Researcher: A lysine juts from a helix in this site, offering both a charged tip and a greasy stem. The target is a co-chaperone DjlA N-terminal domain-containing protein from Bacteroidota, and the binder is an antibody Fv.

Target: MASNDSSKNFQLGLLYLSHILISADGVIHEAEEKALIKFKEDEKIPTPLFDEFQRDVKTKKLSAIYQRGIEMMNKCTAAEKKKAFTHLFKLCAVDGSIHVKEVKLLLYSSKMTDADLNEIMVEAAKSLPK

Starting design: VH: QVQLVQSGAEVKKPGASVKVSCKASGYTFTSSSISWVRQAPGQGLEWMGVIKAGYTPTYAQKLQGRVTMTTDTSTSTAYMELRSLRSDDTAVYYCARVTRDDDEVWGQGTTVTVSS VL: DIQMTQSPSSLSASVGDRVTITCRASEDVLPFLSWYQQKPGKAPKLLIYAADDLQTGVPSRFSGSGSGTDFTLTISSLQPEDFATYYCQQRFGTYTFGQGTKLEIK

Folding the sequences together gives this model.
Amino acid sequence: MASNDSSKNFQLGLLYLSHILISADGVIHEAEEKALIKFKEDEKIPTPLFDEFQRDVKTKKLSAIYQRGIEMMNKCTAAEKKKAFTHLFKLCAVDGSIHVKEVKLLLYSSKMTDADLNEIMVEAAKSLPK
Amino acid sequence: QVQLVQSGAEVKKPGASVKVSCKASGYTFTSSSISWVRQAPGQGLEWMGVIKAGYTPTYAQKLQGRVTMTTDTSTSTAYMELRSLRSDDTAVYYCARVTRDDDEVWGQGTTVTVSS
Amino acid sequence: DIQMTQSPSSLSASVGDRVTITCRASEDVLPFLSWYQQKPGKAPKLLIYAADDLQTGVPSRFSGSGSGTDFTLTISSLQPEDFATYYCQQRFGTYTFGQGTKLEIK
């Protein structure tokens, strides 16, 4: 049982899927890059893994990035999936609303990884501002 | 009522530039993206690029280097500039408001004719 | 950029017919596919977004399906006002269109 550390599978899955959320609109904002750096700090993602992710996003197609993220999530425990999707849901809700495109992405991804979306939404609601 | 009003028709010579404007009203301009699409006579729709105020635009690969998209938030206006015009740039140019919820509205179109 | 290929490129049909148009993406575009209707001299009109969600005010005879690379637009019972050109568009990072399908009256 991992007492306080994230697995490599969870760390990469979170980063790759977060990039898809940020990039799917076709526009990129510096503040969204800062969100990825905060995930690195909060989840104590080793610099070699973060560098691997950054190289991939500069050199690979969005579809390959998505597939890699799903592949990593499928190797995660149920607890790790819940934690990752909670982060992703919070990222979607940062502007105070949740949009169809973001919901579709999360629904599609939760289905591809057998994540419990109902449980994830309950957990994410606990961390939203009151 | 969401509305996009585009600038008027333009006639240009090869080698010149054109700048089409798209004035938005009825919504918070910075909350959604403006996509630019063109259609040559008798041809299909061609996506040119997308811009959102405060973000770096993304351009269609074919047009990279010739197109610049900008916004002016004080006038709620998006701009598309196409440089080094050729005869095959003759088209109707559209702007469209695009959102994550696909609450989409199109401008009326701007005809640009490039002829010698 | 992601290439979108529609089939067929043109189609003749009668009022009341069921019509199916397909769209294939060169890469996985998840469910991020839209369908448009365009009549001559008019701007395109969004019909369906996110593969299967109807835009407000679009008749229920229009439906969409698919995900990944293969998508379908269906008109269950063709009406006179449905004769137009139809385009698919992917919205996964870029916004490229298919080449169009012209639907003509038989």

Modeller: Every structure and outcome here is computed, and none is measured. Numbering runs sequentially along each chain. HC and LC mark the antibody's heavy and light chains; unmarked residues are the target's, including that lysine, Lys101.

Researcher: The first round is LC F32Y/D53E. LC Phe32, in CDR-L1, rests on Lys101 and Leu105, while LC Asp53, in CDR-L2, pairs with Lys104. What happens?

Modeller: A predicted gain, so this becomes the working design. The tyrosine adds Ala24, and the longer glutamate keeps the salt bridge while leaning on Val100 and Lys104. Either could be helping through extra packing.

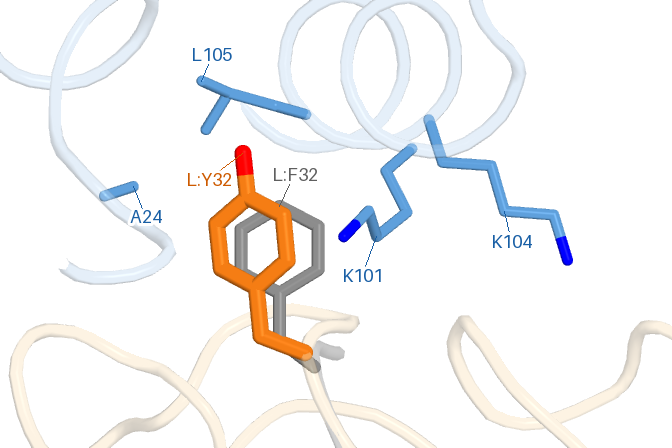
LC F32Y near Ala24, Lys101 and Leu105, with the old side chain gray, the new orange and target residues blue. Throughout, dashed lines are the polar contacts of just the one model drawn; the text counts only contacts that most of the models share.

Researcher: And LC L30D/Y32D/Y95F? LC Leu30 touches Tyr66 and Tyr108, LC Tyr32 covers Ala24, Lys101 and Leu105, and LC Tyr95, in CDR-L3, hydrogen-bonds to Asp25's backbone.

Modeller: A large predicted loss. LC Asp32 pairs with Lys101, but these positions lose Ala24, Tyr66, Leu105 and the backbone bond. Charge is probably a poor substitute for nonpolar packing here.

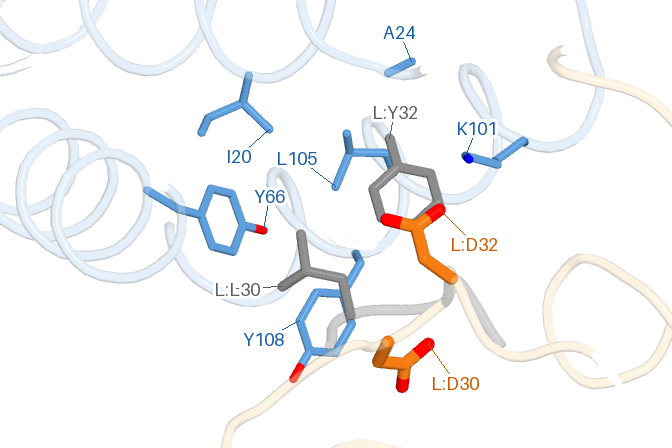
LC L30D/Y32D near Tyr66, Lys101, Leu105 and Tyr108.

Researcher: What about HC R100Y with LC A50L/G93Y? HC Arg100, in CDR-H3, bridges to Glu32, Asp95 and Glu102. LC Ala50 meets Lys101 and Lys104, and LC Gly93 bonds backbone to backbone with Ala24.

Modeller: Far less likely to bind, by the model, with no reliable placement to inspect. Lost charge pairing or crowding at the two small residues could be responsible.

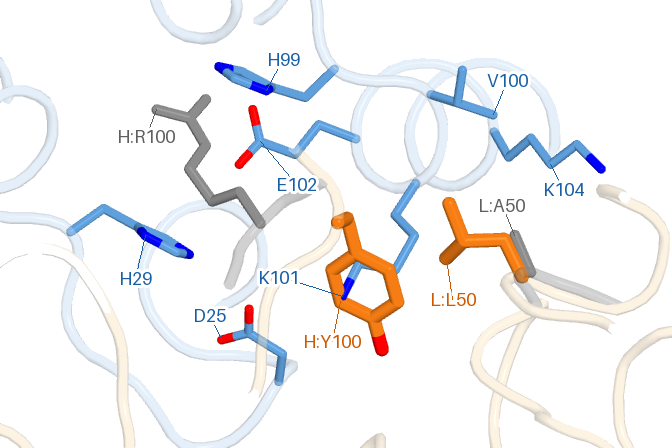
HC R100Y and LC A50L, overlaid on the earlier pose, near His99, Glu102 and Lys104.

Researcher: LC Y32G/Y49L replaces the ring on Ala24, Lys101 and Leu105, plus a framework tyrosine grazing Lys101. The result?

Modeller: The predicted loss is large. Neither replacement holds a steady contact, and glycine presumably leaves a gap where the ring was.

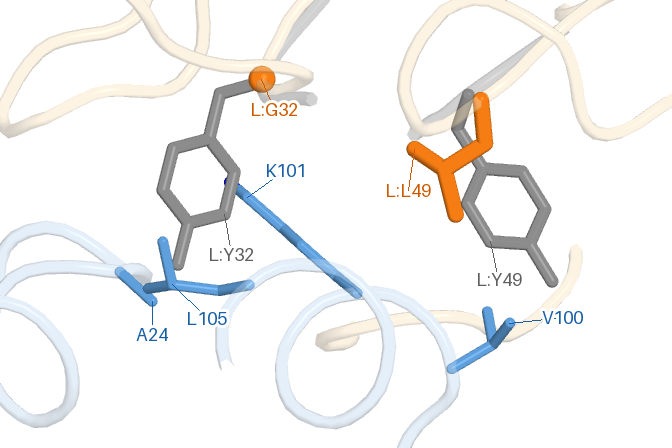
LC Y32G/Y49L near Ala24, Val100, Lys101 and Leu105.

Researcher: LC L30W/Y32Q/F92T changes that same ring, the leucine against Tyr66 and Tyr108, and CDR-L3's phenylalanine on Ile20, Ala24, Leu62 and Ser63. How does it fare?

Modeller: Much less likely to bind, by the model. Its position on the target is uncertain, so I can only suspect disrupted hydrophobic packing.

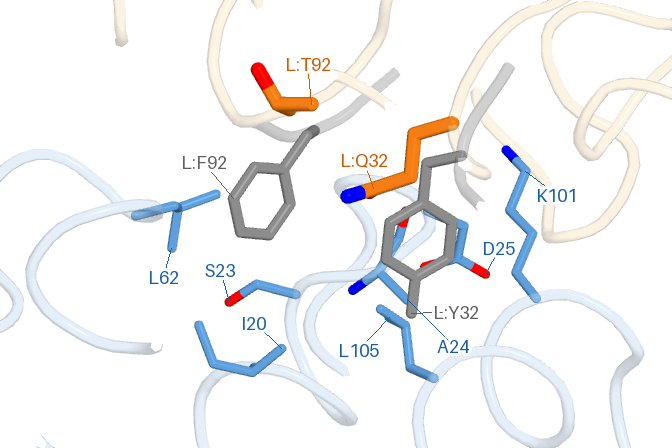
LC Y32Q/F92T near Ile20, Leu62, Lys101 and Leu105.

Researcher: And HC S33Y/D102G with LC Y32F? HC Ser33, in CDR-H1, brushes Val27, HC Asp102 pairs with Lys101, and LC Tyr32 lies against that lysine.

Modeller: A large predicted loss, without a dependable pose. The starting design accommodates LC Phe32, so suspicion falls on the HC changes.

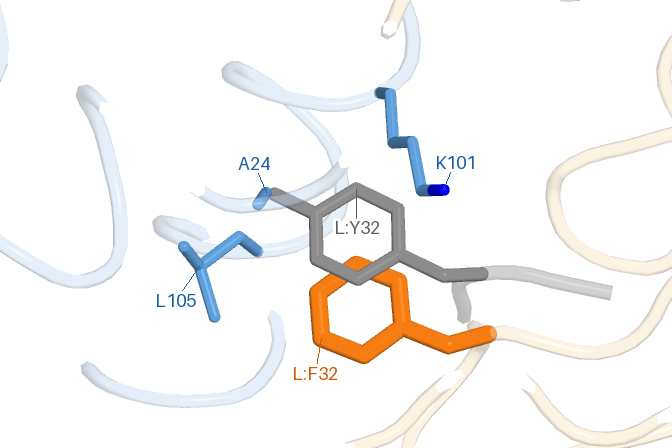
LC Y32F near Ala24, Lys101 and Leu105.

Researcher: Next is HC Y55N with LC Y32W. The former tyrosine, in CDR-H2, contacts Ile28 and Glu33; the latter, Ala24, Lys101 and Leu105.

Modeller: More likely to bind, by the model, and both changes carry forward. HC Asn55 has no stable contact, but the tryptophan adds Ile20 and a hydrogen bond to Lys101's backbone. Its broader ring may explain the gain, though the changes aren't separated.

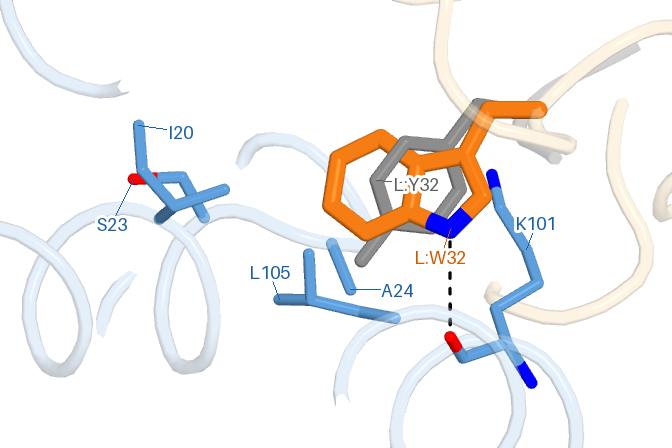
LC Y32W near Ile20, Ala24, Lys101 and Leu105.

Researcher: What of HC S31E/D102E? The serine skims Val27, and the aspartate pairs with Lys101.

Modeller: The prediction is about level, so the working design stays. HC Glu31 only grazes Gly26 and Val27, and HC Glu102 loses the salt bridge, suggesting that bridge is dispensable.

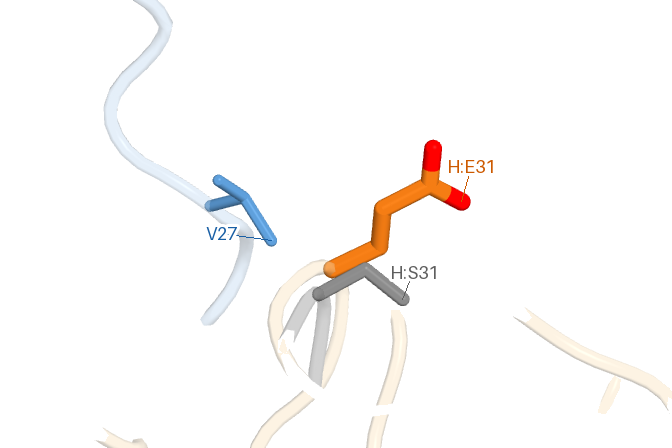
HC S31E beside Val27.

Researcher: And HC S31Y/S32W with LC F92Q? Both serines lightly touch Val27, while LC Phe92 sits against Ile20, Leu62, Ser63 and Tyr66.

Modeller: This brings a large predicted loss and no trustworthy structure. Polar glutamine may suit that mostly greasy patch poorly, or the new HC rings may crowd the interface.

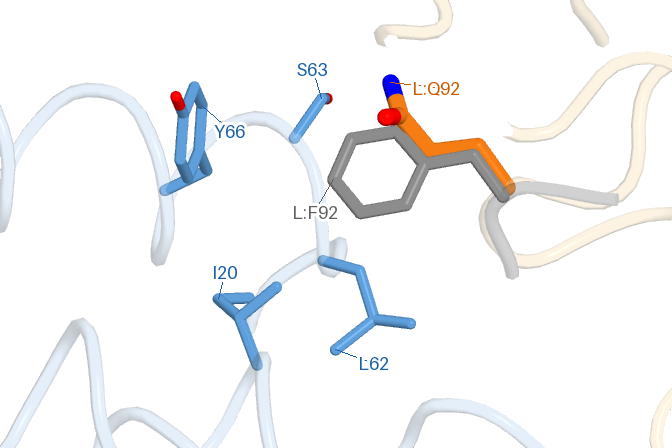
LC F92Q, overlaid on the earlier pose, near Ile20, Leu62, Ser63 and Tyr66.

Researcher: Consider LC L30I/W32F/Y95R. The leucine meets Tyr66 and Tyr108, the tryptophan spans Ile20, Ala24, Lys101 and Leu105, and the tyrosine now scarcely reaches Asp25.

Modeller: Little predicted difference, and nothing is kept. Isoleucine adds Leu105, phenylalanine gives up Ile20 and the backbone bond, and arginine stays marginal. Small effects may cancel.

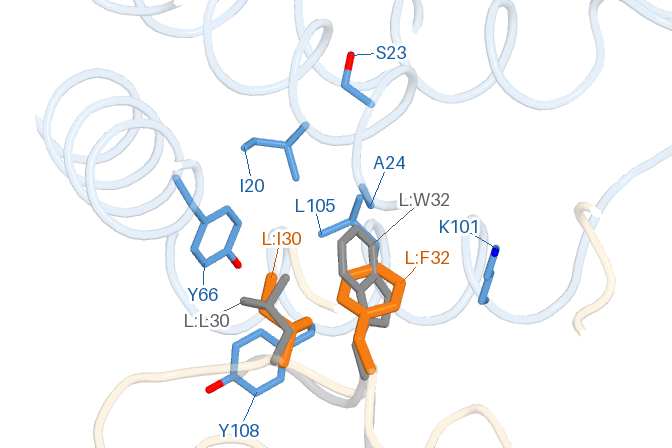
LC L30I/W32F near Ile20, Tyr66, Leu105 and Tyr108.

Researcher: How about HC R100Q with LC D52E/F92M? HC Arg100 currently bridges to Asp25, Glu32 and Asp95, LC Asp52 to Lys104, and LC Phe92 covers the Ile20 patch.

Modeller: By the model, binding is far less likely. Glutamine still packs but forms no salt bridges, methionine loses Ile20 and Ser63, and LC Glu52 keeps its bridge. The missing charge and ring are both plausible causes.

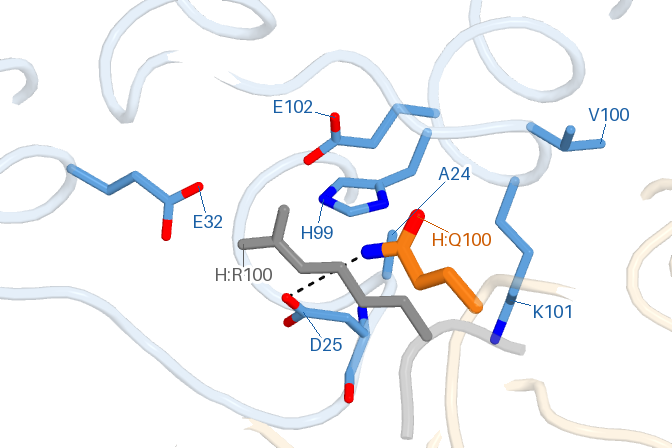
HC R100Q near Asp25, Glu32, His99 and Glu102.

Researcher: Then HC K52R with LC W32T? HC Lys52 lies on Val27, and LC Trp32 on Ile20, Ala24, Lys101 and Leu105.

Modeller: A large predicted loss. Arginine retains Val27, whereas threonine hardly reaches Leu105, which points toward the lost ring.

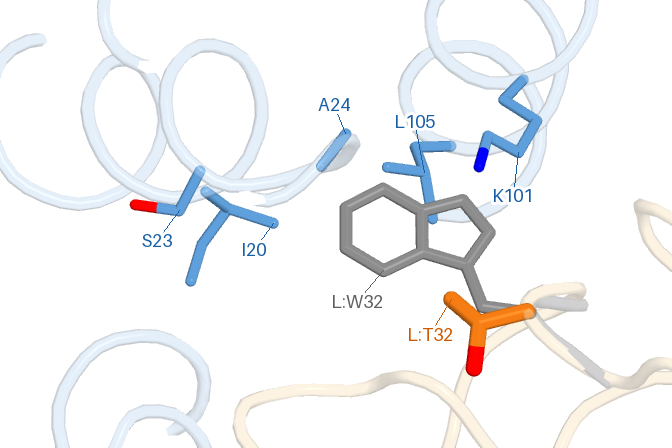
LC W32T near Ile20, Ala24, Lys101 and Leu105.

Researcher: LC P31R/F92L replaces a CDR-L1 proline on Lys104 and Tyr108, and the phenylalanine on the Ile20 patch. What follows?

Modeller: Binding becomes much less likely, by the model, and the pose is unresolved. Arginine might repel Lys104, and leucine might underfill the patch.

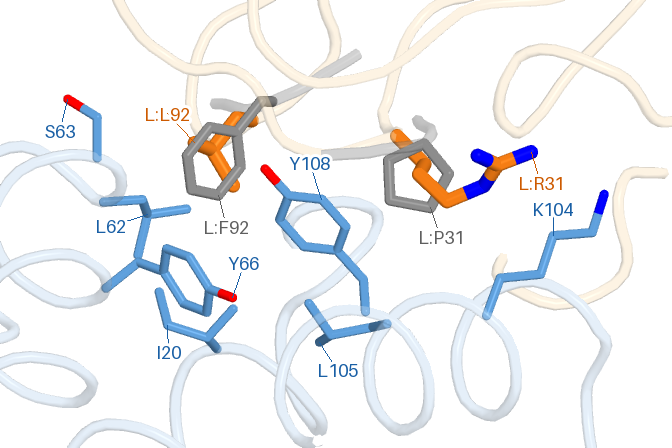
LC P31R/F92L near Ile20, Leu62, Lys104 and Tyr108.

Researcher: And LC P31F/W32Y/Y95R? That is the same proline, the tryptophan reaching from Ile20 to Lys101, and the tyrosine grazing Asp25.

Modeller: A predicted gain, and all three enter the working design. LC Phe31 lies along Lys101, Lys104, Leu105 and Tyr108, LC Tyr32 keeps Ala24 and Lys101, and LC Arg95 only brushes Asp25. HC Asn55 and HC Thr58 also gain bonds to the target's backbone. Wider coverage of the helix plausibly helps, but no change is isolated.

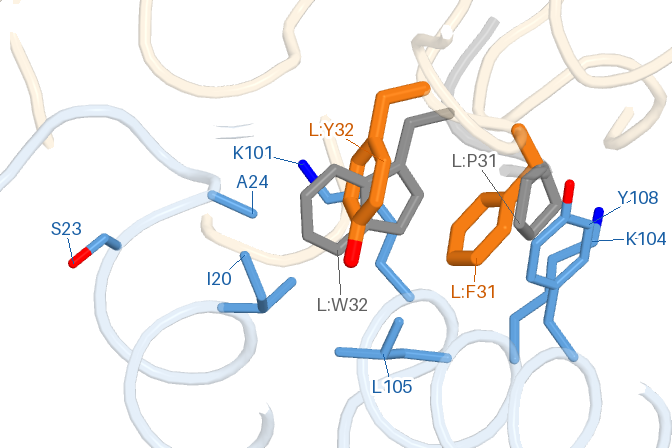
LC P31F/W32Y near Lys101, Lys104, Leu105 and Tyr108.

Researcher: What does HC S33A/D102L do? The serine skims Val27, and the aspartate packs and pairs with Lys101.

Modeller: It gives a predicted loss. Alanine still skims Val27, and leucine makes no lasting contact. Glutamate also loses this bridge without evident cost, so the cause may be the missing negative charge or the serine change.

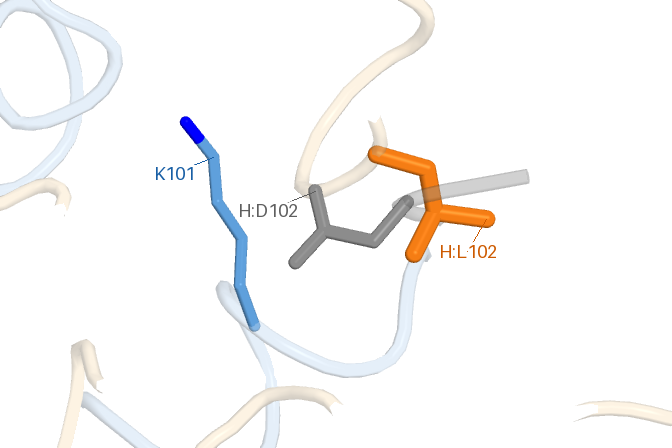
HC D102L beside Lys101.

Researcher: And LC L30Q/F92Y? The leucine touches Tyr66 and Tyr108; the phenylalanine, Ile20, Leu62 and Ser63.

Modeller: The model makes it far less likely to bind. Glutamine keeps both neighbours, tyrosine trades Ile20 for Ala24, and HC Asp101 loses its bond to Val100. These modest shifts hardly explain the size; burying polar groups may contribute.

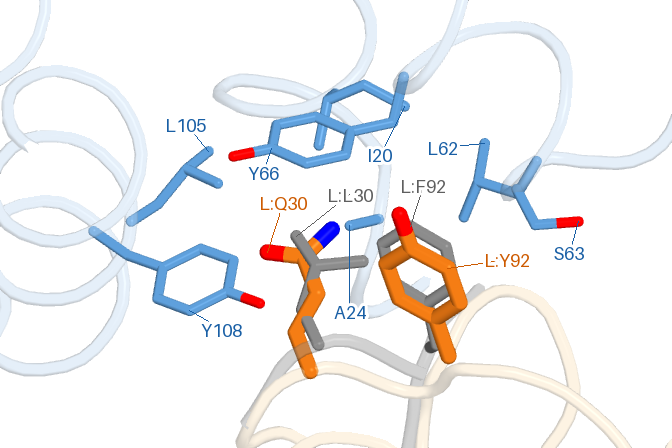
LC L30Q/F92Y near Ile20, Leu62, Tyr66 and Tyr108.

Researcher: What about HC D101T with LC D52P? HC Asp101 hydrogen-bonds to His99 and Val100's backbone, and LC Asp52 pairs with Lys104.

Modeller: A large predicted loss. Threonine merely rests on His99, and proline cannot form the salt bridge. Losing those polar links probably matters, and proline may also distort its loop.

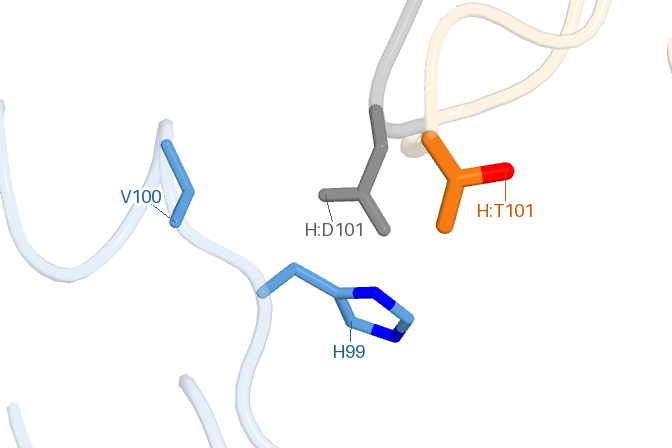
HC D101T beside His99 and Val100.

Researcher: Which design comes out best overall?

Modeller: The one carrying HC Y55N and LC P31F/F32Y/D53E/Y95R. By the model, it is far more likely to bind than the start, and its interface is confidently predicted.

Final design: VH: QVQLVQSGAEVKKPGASVKVSCKASGYTFTSSSISWVRQAPGQGLEWMGVIKAGNTPTYAQKLQGRVTMTTDTSTSTAYMELRSLRSDDTAVYYCARVTRDDDEVWGQGTTVTVSS VL: DIQMTQSPSSLSASVGDRVTITCRASEDVLFYLSWYQQKPGKAPKLLIYAADELQTGVPSRFSGSGSGTDFTLTISSLQPEDFATYYCQQRFGTRTFGQGTKLEIK

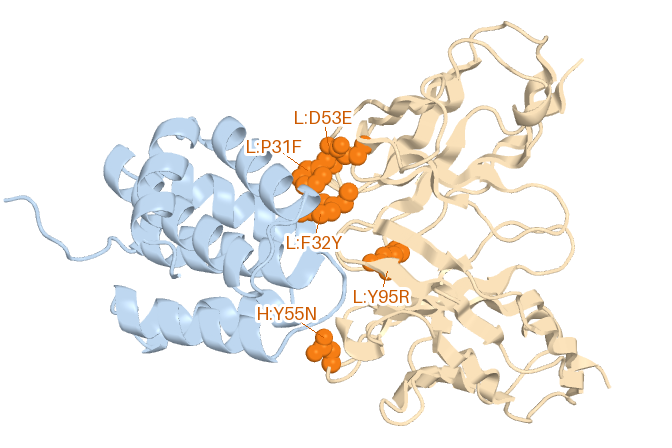
The final complex, with the target pale blue, the binder pale orange and side chains differing from the start as orange spheres.

Researcher: So what does this target want from a binder?

Modeller: The changes come in groups, so single-position preferences are inferences. The predictions favor rings along the Lys101 helix: phenylalanine at LC 31, and tyrosine, tryptophan or phenylalanine at LC 32. They also favor leucine or isoleucine at LC 30, against Tyr66 and Tyr108, and phenylalanine at LC 92, against Ile20 and Leu62.

Around that core, they favor HC Arg100 facing the acidic cluster, HC Asp101 bonding to His99 and Val100, and acids at LC 52 and LC 53 for Lys104 and at HC 102 near Lys101. LC 95 appears tolerant. They disfavor designs with small or nonaromatic residues at LC 32, polar residues at LC 30, any tested replacement of LC Phe92, or neutral residues in place of CDR-H3's contacting charges.